# Minibinder swaps on the Val58–Glu63 loop of an epimerase

The target is 2-epi-5-epi-valiolone epimerase from the Terrabacteria group, an enzyme that changes the configuration at one carbon of its substrate; the sequence used may be one domain of it. No laboratory measurements were used: structures and binding effects alike are computational predictions.

Target sequence: MRAISGQRSVISKKGYALPGNTEDNYPMTLQARYVHTNLIAHDWHALANFYQRVFGCVPVLPERDLSGPIMEAGTGVPGVHLRGMHLRLPGYGDTGPTLEIFNYNLMEDRPTTAVNRPGFGHIAFAVDDVPAARETVLTAGGRAVGEVVTVQIASGAQVTWCYVTDPEGNVIELQAWSK

Starting minibinder: SQEAFEERLEEILESAERMLESFVEENKENAEEKLEDEMGLFEKSLMSSIKQYLIEQGVEPEEFNEEAIRENVNELLEELREYFPELMAELKAQ

A model of the two together, with the target as the first chain:
Amino acid sequence: MRAISGQRSVISKKGYALPGNTEDNYPMTLQARYVHTNLIAHDWHALANFYQRVFGCVPVLPERDLSGPIMEAGTGVPGVHLRGMHLRLPGYGDTGPTLEIFNYNLMEDRPTTAVNRPGFGHIAFAVDDVPAARETVLTAGGRAVGEVVTVQIASGAQVTWCYVTDPEGNVIELQAWSK
Amino acid sequence: SQEAFEERLEEILESAERMLESFVEENKENAEEKLEDEMGLFEKSLMSSIKQYLIEQGVEPEEFNEEAIRENVNELLEELREYFPELMAELKAQ
């Protein structure tokens, strides 16, 4: 087994030397990096395959199969057993955010799909051709929510977009910007 | 540690082997025709999987040893290629 390069510390700091920037008068902000969005699925294999086929998401192995007291403590679900997988989202390389798709052995009912339901509303993908991408989603088992529309913004740019769902009813925005 | 890395690679390989088994079951005799496209997908997945492990160990992406990662990916791909004919033989024996 070949070795992977070891860790090293990064000495240099990026940007100009802001003095902890008390001049902004904001509360201390957590140092955070966005890592994933989670979806809970009745059929996580089928949902993972949908995102792979339609959007080119890439499985991040190994598959997850998690249970036991630590998982119970963390989730607050007695008797929990999670199965699923992370999928690397397209466009940000091999270290970008993932879509985490899990199935629980015990799940609550899913509320009906509504684009205006409070909570996490939708995720969005930029695509080259929104009408074509919408048809691809529908063929792969998703559903249409509304129509494809184009909006011109003040800069003169246009965005074409629509909403669809994946096979489990989660809302997806497809968008394309044009000059 | 090296031992932890090797254990994770085994977990990754086992997971990839299950995906290859599913690929064969879904495609039956057509799997041979589709194998090279599927291996391309495995390559992307294995690359992303090893890099994710390194991130979890606190390695910054600019510190990755890309050559060593590629070598590990190639070794895992070779393992999958060696497993494929065994799966095809089992399918045909049914």
């Amino acid at each position: 087994m070949r070795a992977i390069s070891g860790q090293r510390s990064v000495i240099s700091k990026k940007g100009y030397a802001l003095p902890g920037n008390t001049e902004d008068n904001y509360p201390m902000t957590l140092q955070a990096r966005y890592v994933h969005t989670n979806l809970i699925a009745h059929d996580w294999h089928a949902l993972a395959n949908f995102y792979q086929r339609v959007f080119g998401c890439v499985p991040v192995l190994p598959e997850r199969d998690l249970s036991g007291p630590i998982m119970e403590a963390g989730t607050g679900v007695p008797g929990v057993h999670l199965r699923g997988m992370h999928l690397r989202l397209p466009g940000y390389g091999d270290t970008g955010p993932t879509l985490e798709i899990f199935n629980y052995n015990l799940m609550e009912d899913r509320p009906t799909t509504a684009v205006n339901r409070p909570g996490f509303g939708h995720i969005a993908f930029a695509v080259d051709d929104v009408p074509a991408a919408r048809e691809t989603v529908l063929t792969a088992g998703g559903r249409a929510v509304g129509e494809v529309v184009t909006v011109q913004i003040a800069s003169g740019a246009q965005v074409t977009w629509c909403y669809v769902t994946d096979p489990e009813g989660n809302v997806i925005e497809l968008q394309a910007w044009s000059k | 540690s090296q031992e932890a890395f090797e254990e994770r690679l085994e977990e990754i390989l086992e997971s990839a082997e299950r995906m290859l088994e599913s690929f064969v079951e879904e495609n039956k005799e057509n799997a041979e025709e589709k194998l090279e496209d599927e291996m391309g997908l495995f390559e992307k997945s294995l690359m992303s999987s090893i890099k994710q492990y390194l991130i979890e160990q606190g390695v910054e992406p600019e510190e990755f040893n890309e050559e060593a990662i590629r070598e590990n990916v190639n070794e895992l791909l070779e393992e999958l290629r060696e497993y494929f004919p065994e799966l095809m033989a089992e399918l045909k024996a049914q």

The starting design laid two helices over the target. Helix 1 used Arg8, Glu11, Ile12, Ser15 and Met19 against the target loop running from Pro59 to Glu63. Helix 2 reached target Val58, Pro59, Val60 and Leu61, then target Arg88 on a strand and target Asp94 and Thr95 on a loop. Pro61 and Phe64, in the loop after helix 2, also met target Thr95. The site is therefore a greasy loop edged by charges. Below, target residues are always labeled as such; all others belong to the binder.

## Phenylalanine 23 to tryptophan, serine 48 to valine

The first variant paired these swaps, and the calculation favored it over the starting design. Ser48, on helix 2, had hydrogen-bonded with target Arg88 and the backbone of target Asp94. Val48 gave those bonds up and packed against target Val58, Val60 and Asp94. A nonpolar side chain probably suits the two target valines better. Trp23, on helix 1, only grazed target Arg53, though its share cannot be separated. Both swaps were carried forward into the template.

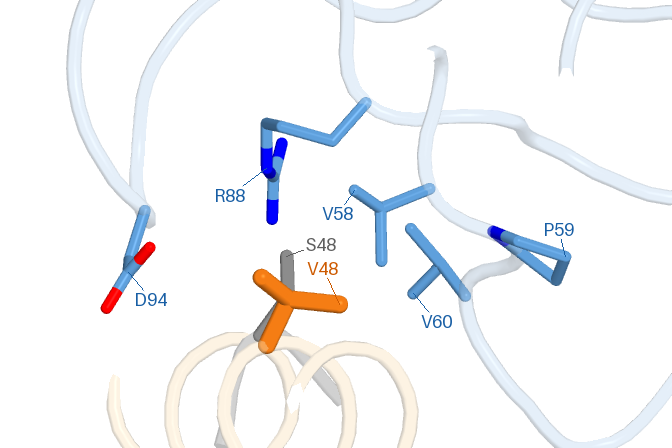
Serine 48 to valine, with the old side chain in gray, the new one in orange and target Val58, Pro59, Val60, Arg88 and Asp94 in blue. Each close-up shows one of several predicted models, with close polar atoms joined by dashes; the text follows the consensus of the predictions, so the two can differ.

## Arginine 8 to glutamate, phenylalanine 64 to tyrosine

With this pair, predicted binding was far weaker, and the template stayed as it was. Glu8 touched target Pro62 as lightly as Arg8 had, and Tyr64 kept its packing on target Thr95. Ser15 lost one of its two hydrogen bonds to target Glu63. The contacts hardly explain so large a drop; placing a negative charge on the side of the binder near target Glu63 may have contributed.

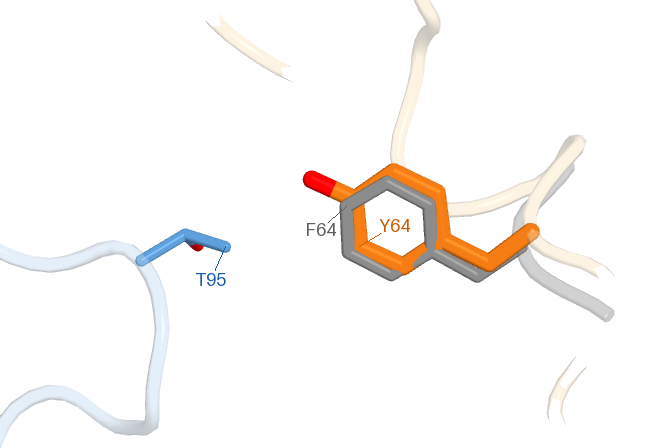
Phenylalanine 64 to tyrosine, beside target Thr95.

## Glutamate 26 to leucine, lysine 51 to tyrosine, phenylalanine 64 to leucine

The calculation disfavored this triple swap, so it was not kept. On helix 2, Lys51 had paired its positive charge with target Asp94; Tyr51 still packed there but could not form the salt bridge, a likely cost. Leu64 lost the contact Phe64 had made with target Thr95. Residue 26, on helix 1, had little contact before and none after. The binder also shifted, which blurs the share of each swap.

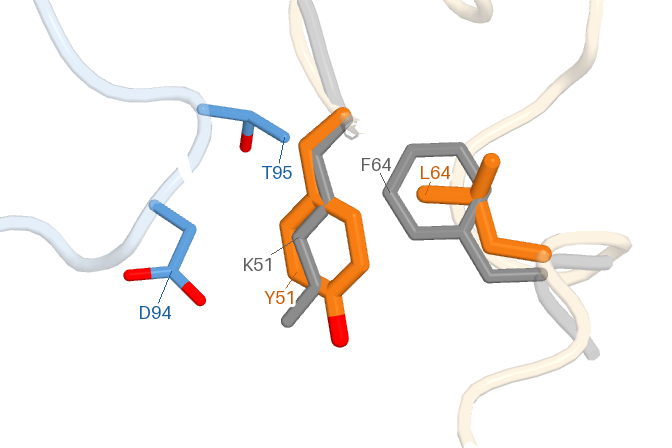
Lysine 51 to tyrosine and phenylalanine 64 to leucine, with target Asp94 and Thr95.

## Arginine 8 to methionine, glutamate 11 to glutamine, valine 48 to alanine

Predicted binding was essentially unchanged here, and the template was retained. Met8 and Gln11 both packed more firmly on target Pro62 than the charged residues they replaced. Ala48, being smaller, only grazed target Val58 and Val60 and lost target Asp94. Ile55 and Phe64 also let go of target Thr95. Gains on helix 1 may have offset losses on helix 2.

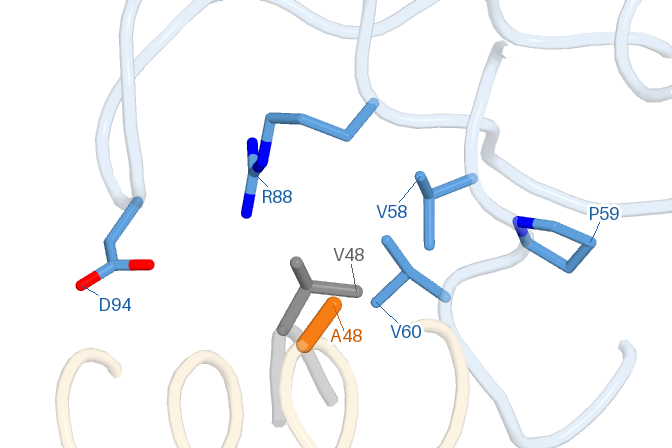
Valine 48 to alanine, with target Val58, Pro59, Val60, Arg88 and Asp94.

## Serine 49 to methionine, lysine 51 to tyrosine, glutamine 52 to glutamate

For this helix 2 trio, predicted binding was far weaker, and nothing was carried forward. The prediction never settled on a reliable placement, so there are no new contacts to compare. In the template, Ser49 hydrogen-bonded to the backbone of target Leu61 and packed on it, Lys51 bridged to target Asp94, and Gln52 packed on target Val60 while hydrogen-bonding to target Arg88. The bulk of methionine where a small serine had fitted is one possible cause.

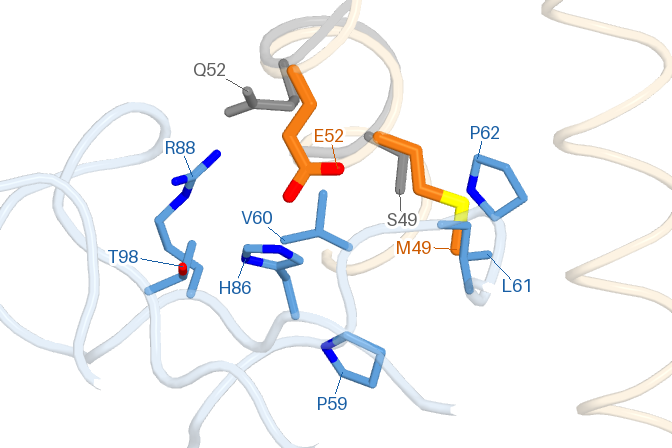
Serine 49 to methionine and glutamine 52 to glutamate, laid onto the template's pose, with target Pro59, Val60, Leu61, Pro62, His86, Arg88 and Thr98.

## Serine 49 to tyrosine, glutamine 52 to phenylalanine

This pair was strongly disfavored by the calculation, leaving the template in place. Again no dependable pose emerged, so the failure cannot be traced to particular contacts. Both swaps put large aromatic rings where Ser49 had met target Leu61 and Gln52 had met target Val60 and Arg88. Crowding is a reasonable inference, but the two effects cannot be told apart.

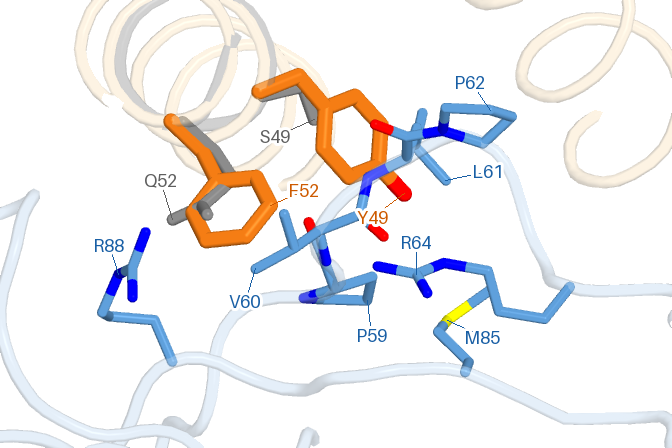
Serine 49 to tyrosine and glutamine 52 to phenylalanine, laid onto the template's pose, with target Pro59, Val60, Leu61, Pro62, Arg64, Met85 and Arg88.

## Glutamate 11 to serine, leucine 41 to histidine, methionine 47 to glutamine

Predicted binding was weaker with these three, and the template held. Ser11 packed on target Pro62, and Gln47 gained a hydrogen bond to target Asp94. Against that, His41 lost Leu41's faint touch on target Gln52 and Arg53, Glu38 lost its salt bridge with target Arg53, and Ser15 lost a hydrogen bond to target Glu63. The lost charge pairing may have outweighed the new polar contact.

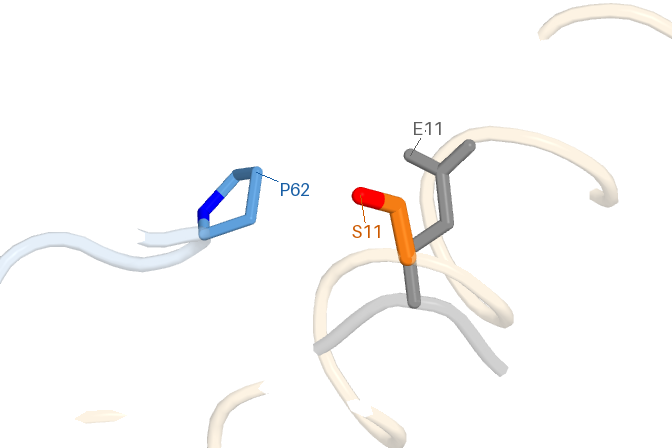
Glutamate 11 to serine, beside target Pro62.

## Lysine 44 to methionine, glutamine 52 to isoleucine

This variant came out level with the template, which was kept. Met44 packed on target Val58 just as Lys44 had. Ile52 stayed on target Val60 but gave up the hydrogen bond to target Arg88. In a slightly shifted pose, Val48 traded target Val60 for target Arg88. Nonpolar packing at 52 seems able to make up for the missing hydrogen bond.

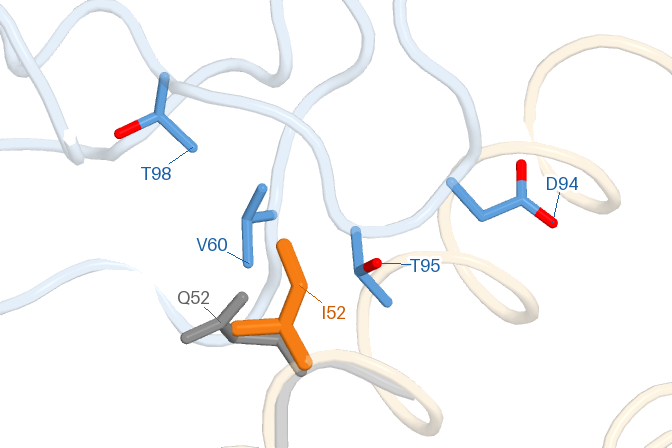
Glutamine 52 to isoleucine, with the template binder laid onto the new pose and target Val60, Asp94, Thr95 and Thr98 drawn.

## Arginine 8 to proline, leucine 41 to phenylalanine, valine 48 to alanine

The calculation strongly disfavored this combination, and none of it was carried forward. Pro8 lost target Pro62, Phe41 packed on target Pro59, and Ala48 kept only light touches on target Val60, Arg88 and Asp94. The pose shifted, and the salt bridge between Glu38 and target Arg53 disappeared. Proline fits poorly within a helix, which may have hurt, although the swaps were not tested singly.

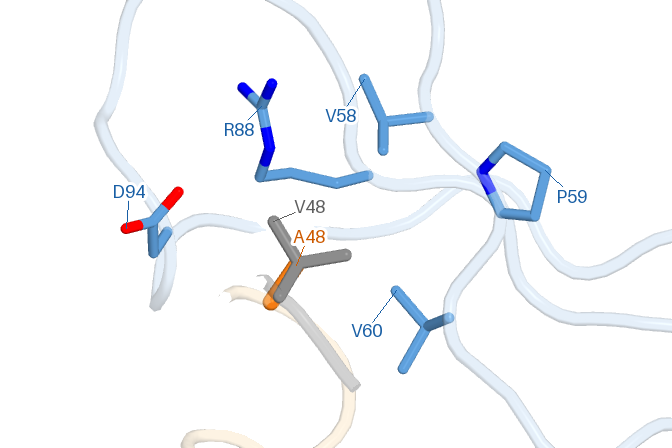
Valine 48 to alanine, in the variant with proline 8 and phenylalanine 41, with target Val58, Pro59, Val60, Arg88 and Asp94.

## Leucine 41 to phenylalanine, proline 61 to tyrosine, phenylalanine 64 to isoleucine

Predicted binding was weaker for this set, so the template remained. Tyr61 made new contacts, packing on target Asp94 and Thr95 and hydrogen-bonding to target Asp94. Ile64, however, left target Thr95 for a faint touch on target Val10, and Val48 lost target Asp94. The shifted pose also brought Glu66 close to target Asp94, where like charges would be expected to repel.

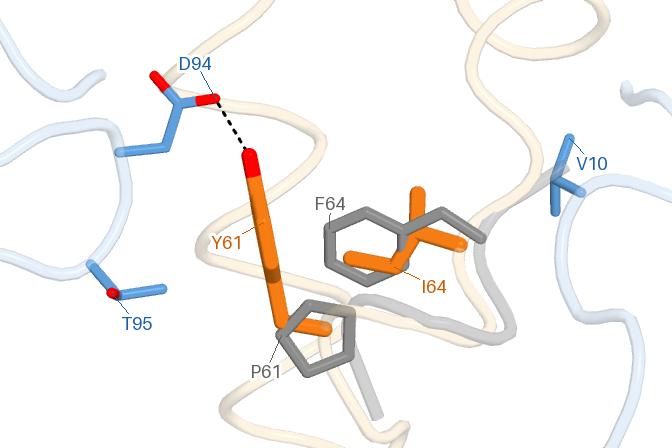
Proline 61 to tyrosine and phenylalanine 64 to isoleucine, with the template binder laid onto the new pose and target Val10, Asp94 and Thr95 drawn.

## Serine 15 to asparagine, valine 48 to lysine, glutamine 52 to glutamate

With these swaps, predicted binding was far weaker, and the template was unchanged. No trustworthy pose was obtained. The template had Ser15 packed on target Leu61 and Pro62 and hydrogen-bonded to target Glu63, with Val48 against the target valines. A charged lysine is a doubtful match for that nonpolar patch, but the three swaps cannot be separated.

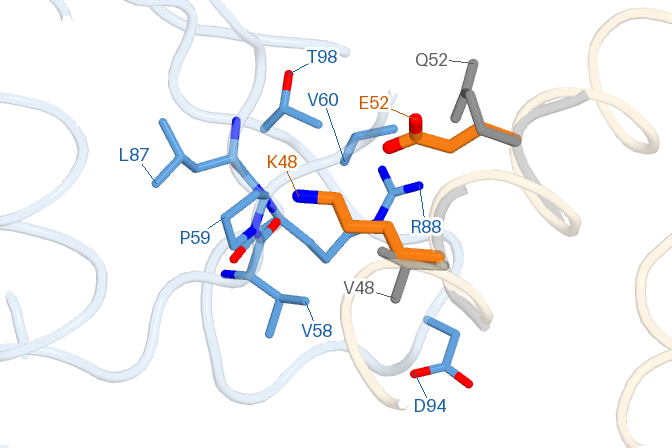
Valine 48 to lysine and glutamine 52 to glutamate, laid onto the template's pose, with target Val58, Pro59, Val60, Leu87, Arg88, Asp94 and Thr98.

## Serine 45 to glutamate, valine 48 to asparagine

This pair was heavily disfavored by the calculation and was dropped. Asn48 hydrogen-bonded to target Arg88 and Asp94, but no longer packed on target Val60. Glu45 still packed on target Pro59, without Ser45's hydrogen bond to its backbone. The pose shifted, breaking the salt bridges from Arg18 to target Glu63 and from Glu38 to target Arg53. New polar contacts apparently did not repay those losses.

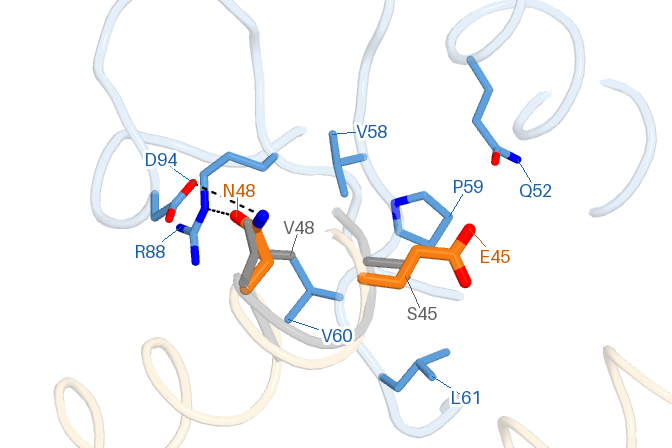
Valine 48 to asparagine and serine 45 to glutamate, with target Gln52, Val58, Pro59, Val60, Leu61, Arg88 and Asp94.

## Methionine 19 to phenylalanine, glutamine 52 to methionine

Predicted binding barely differed from the template's, and the swaps were not adopted. Phe19 kept target Leu61, left target Pro59, and added target Trp44, His45 and Met85. Met52 packed on target Val60 and His86 but lost the hydrogen bond to target Arg88. Both replacements were nonpolar, which probably let packing cover for what was lost.

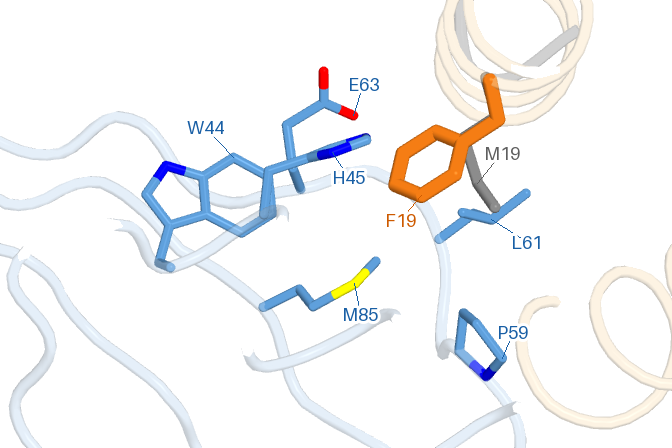
Methionine 19 to phenylalanine, with target Trp44, His45, Pro59, Leu61, Glu63 and Met85.

## Glutamate 11 to asparagine, glutamate 38 to lysine, lysine 44 to histidine

The calculation disfavored this variant, and the template carried on. Asn11 packed on target Pro62, and His44 kept target Val58 while adding a hydrogen bond to target Asp94. Lys38, though, lost the salt bridge to target Arg53; two positive charges there would be expected to repel. Arg18 also lost its salt bridge with target Glu63.

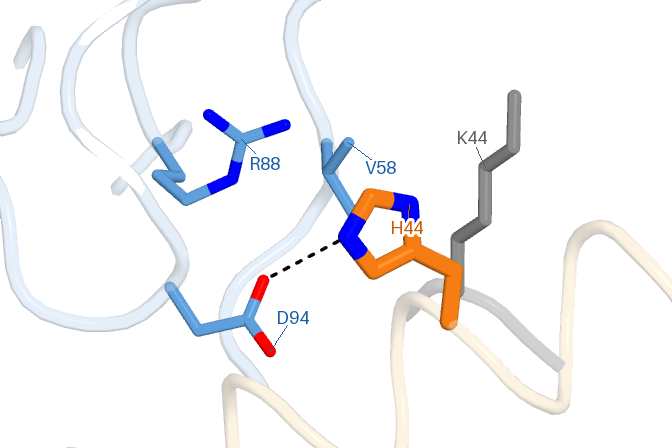
Lysine 44 to histidine, with target Val58, Arg88 and Asp94.

## Methionine 19 to glutamate, glutamate 38 to serine

Predicted binding was weaker for this pair, and neither swap was kept. Glu19 hydrogen-bonded to target His45 and packed on it and target Met85, but abandoned target Pro59 and Leu61. Ser38 lost the salt bridge with target Arg53. A charged side chain likely suits the greasy loop less well than methionine, though the loss at 38 may matter as much.

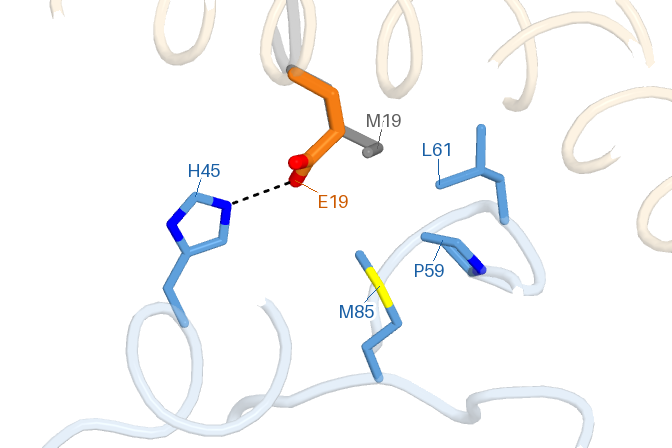
Methionine 19 to glutamate, with target His45, Pro59, Leu61 and Met85.

## Glutamate 56 to aspartate, arginine 70 to glutamine, glutamate 79 to lysine

The calculation favored this variant, and all three swaps entered the template. Residue 56 lies on helix 2, and residues 70 and 79 on helix 3. None had steady contact with the target before or after, so the contacts do not explain the gain, nor can it be assigned to one swap.

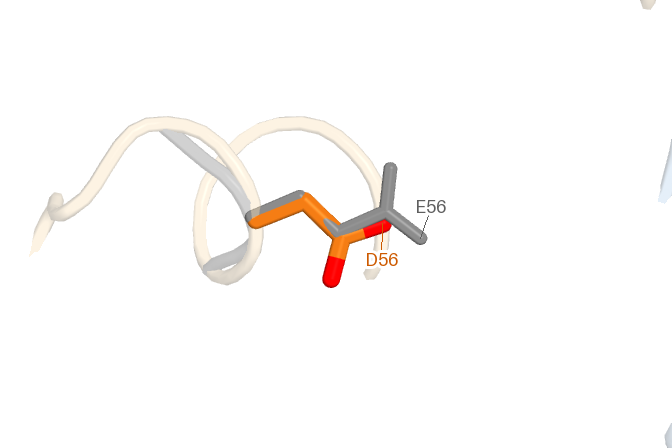
Glutamate 56 to aspartate, with the earlier binder laid onto the new pose and no target residue close enough to be drawn.

## The resulting design

The best design overall combined tryptophan 23, valine 48, aspartate 56, glutamine 70 and lysine 79, and its predicted binding was stronger than the starting design's.

Final minibinder: SQEAFEERLEEILESAERMLESWVEENKENAEEKLEDEMGLFEKSLMVSIKQYLIDQGVEPEEFNEEAIQENVNELLEKLREYFPELMAELKAQ

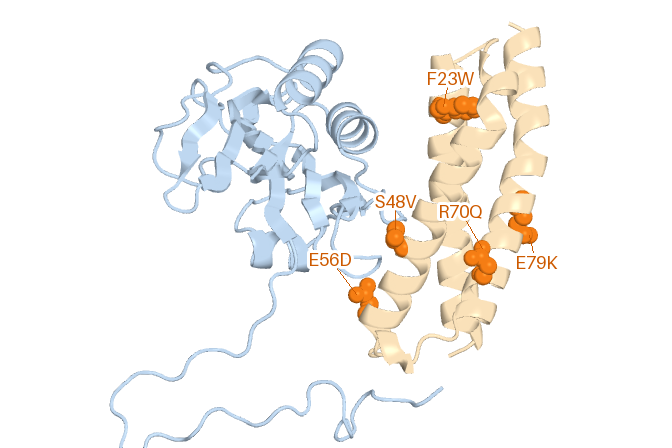
The whole final complex, with the target in pale blue, the binder in pale orange and the side chains that differ from the start as orange spheres.

## What this target wants from a binder

The predictions favor a nonpolar helix face on target Val58 to Pro62, ringed by matched charges. Position 48 did best with valine; alanine gave mixed results, while lysine and asparagine appeared only in variants that fell far behind. Position 19 suited methionine or phenylalanine better than glutamate, and 52 accepted glutamine, isoleucine or methionine. Position 44 tolerated lysine or methionine.

Small serines at 15, 45 and 49 are the safer choice beside the target loop, since every variant replacing one lost heavily, always alongside other swaps. At the edges, the predictions favor an acid at 38 facing target Arg53 and a lysine at 51 facing target Asp94. Phenylalanine at 64 is the cautious choice near target Thr95. At 8, arginine or methionine fared better than glutamate or proline.

The pattern to avoid is bulk at 49, charge at 48, or new polar contacts bought by giving up packing and salt bridges. Most swaps were tested together, so these remain leanings, and the gain from swaps away from the interface is still unexplained.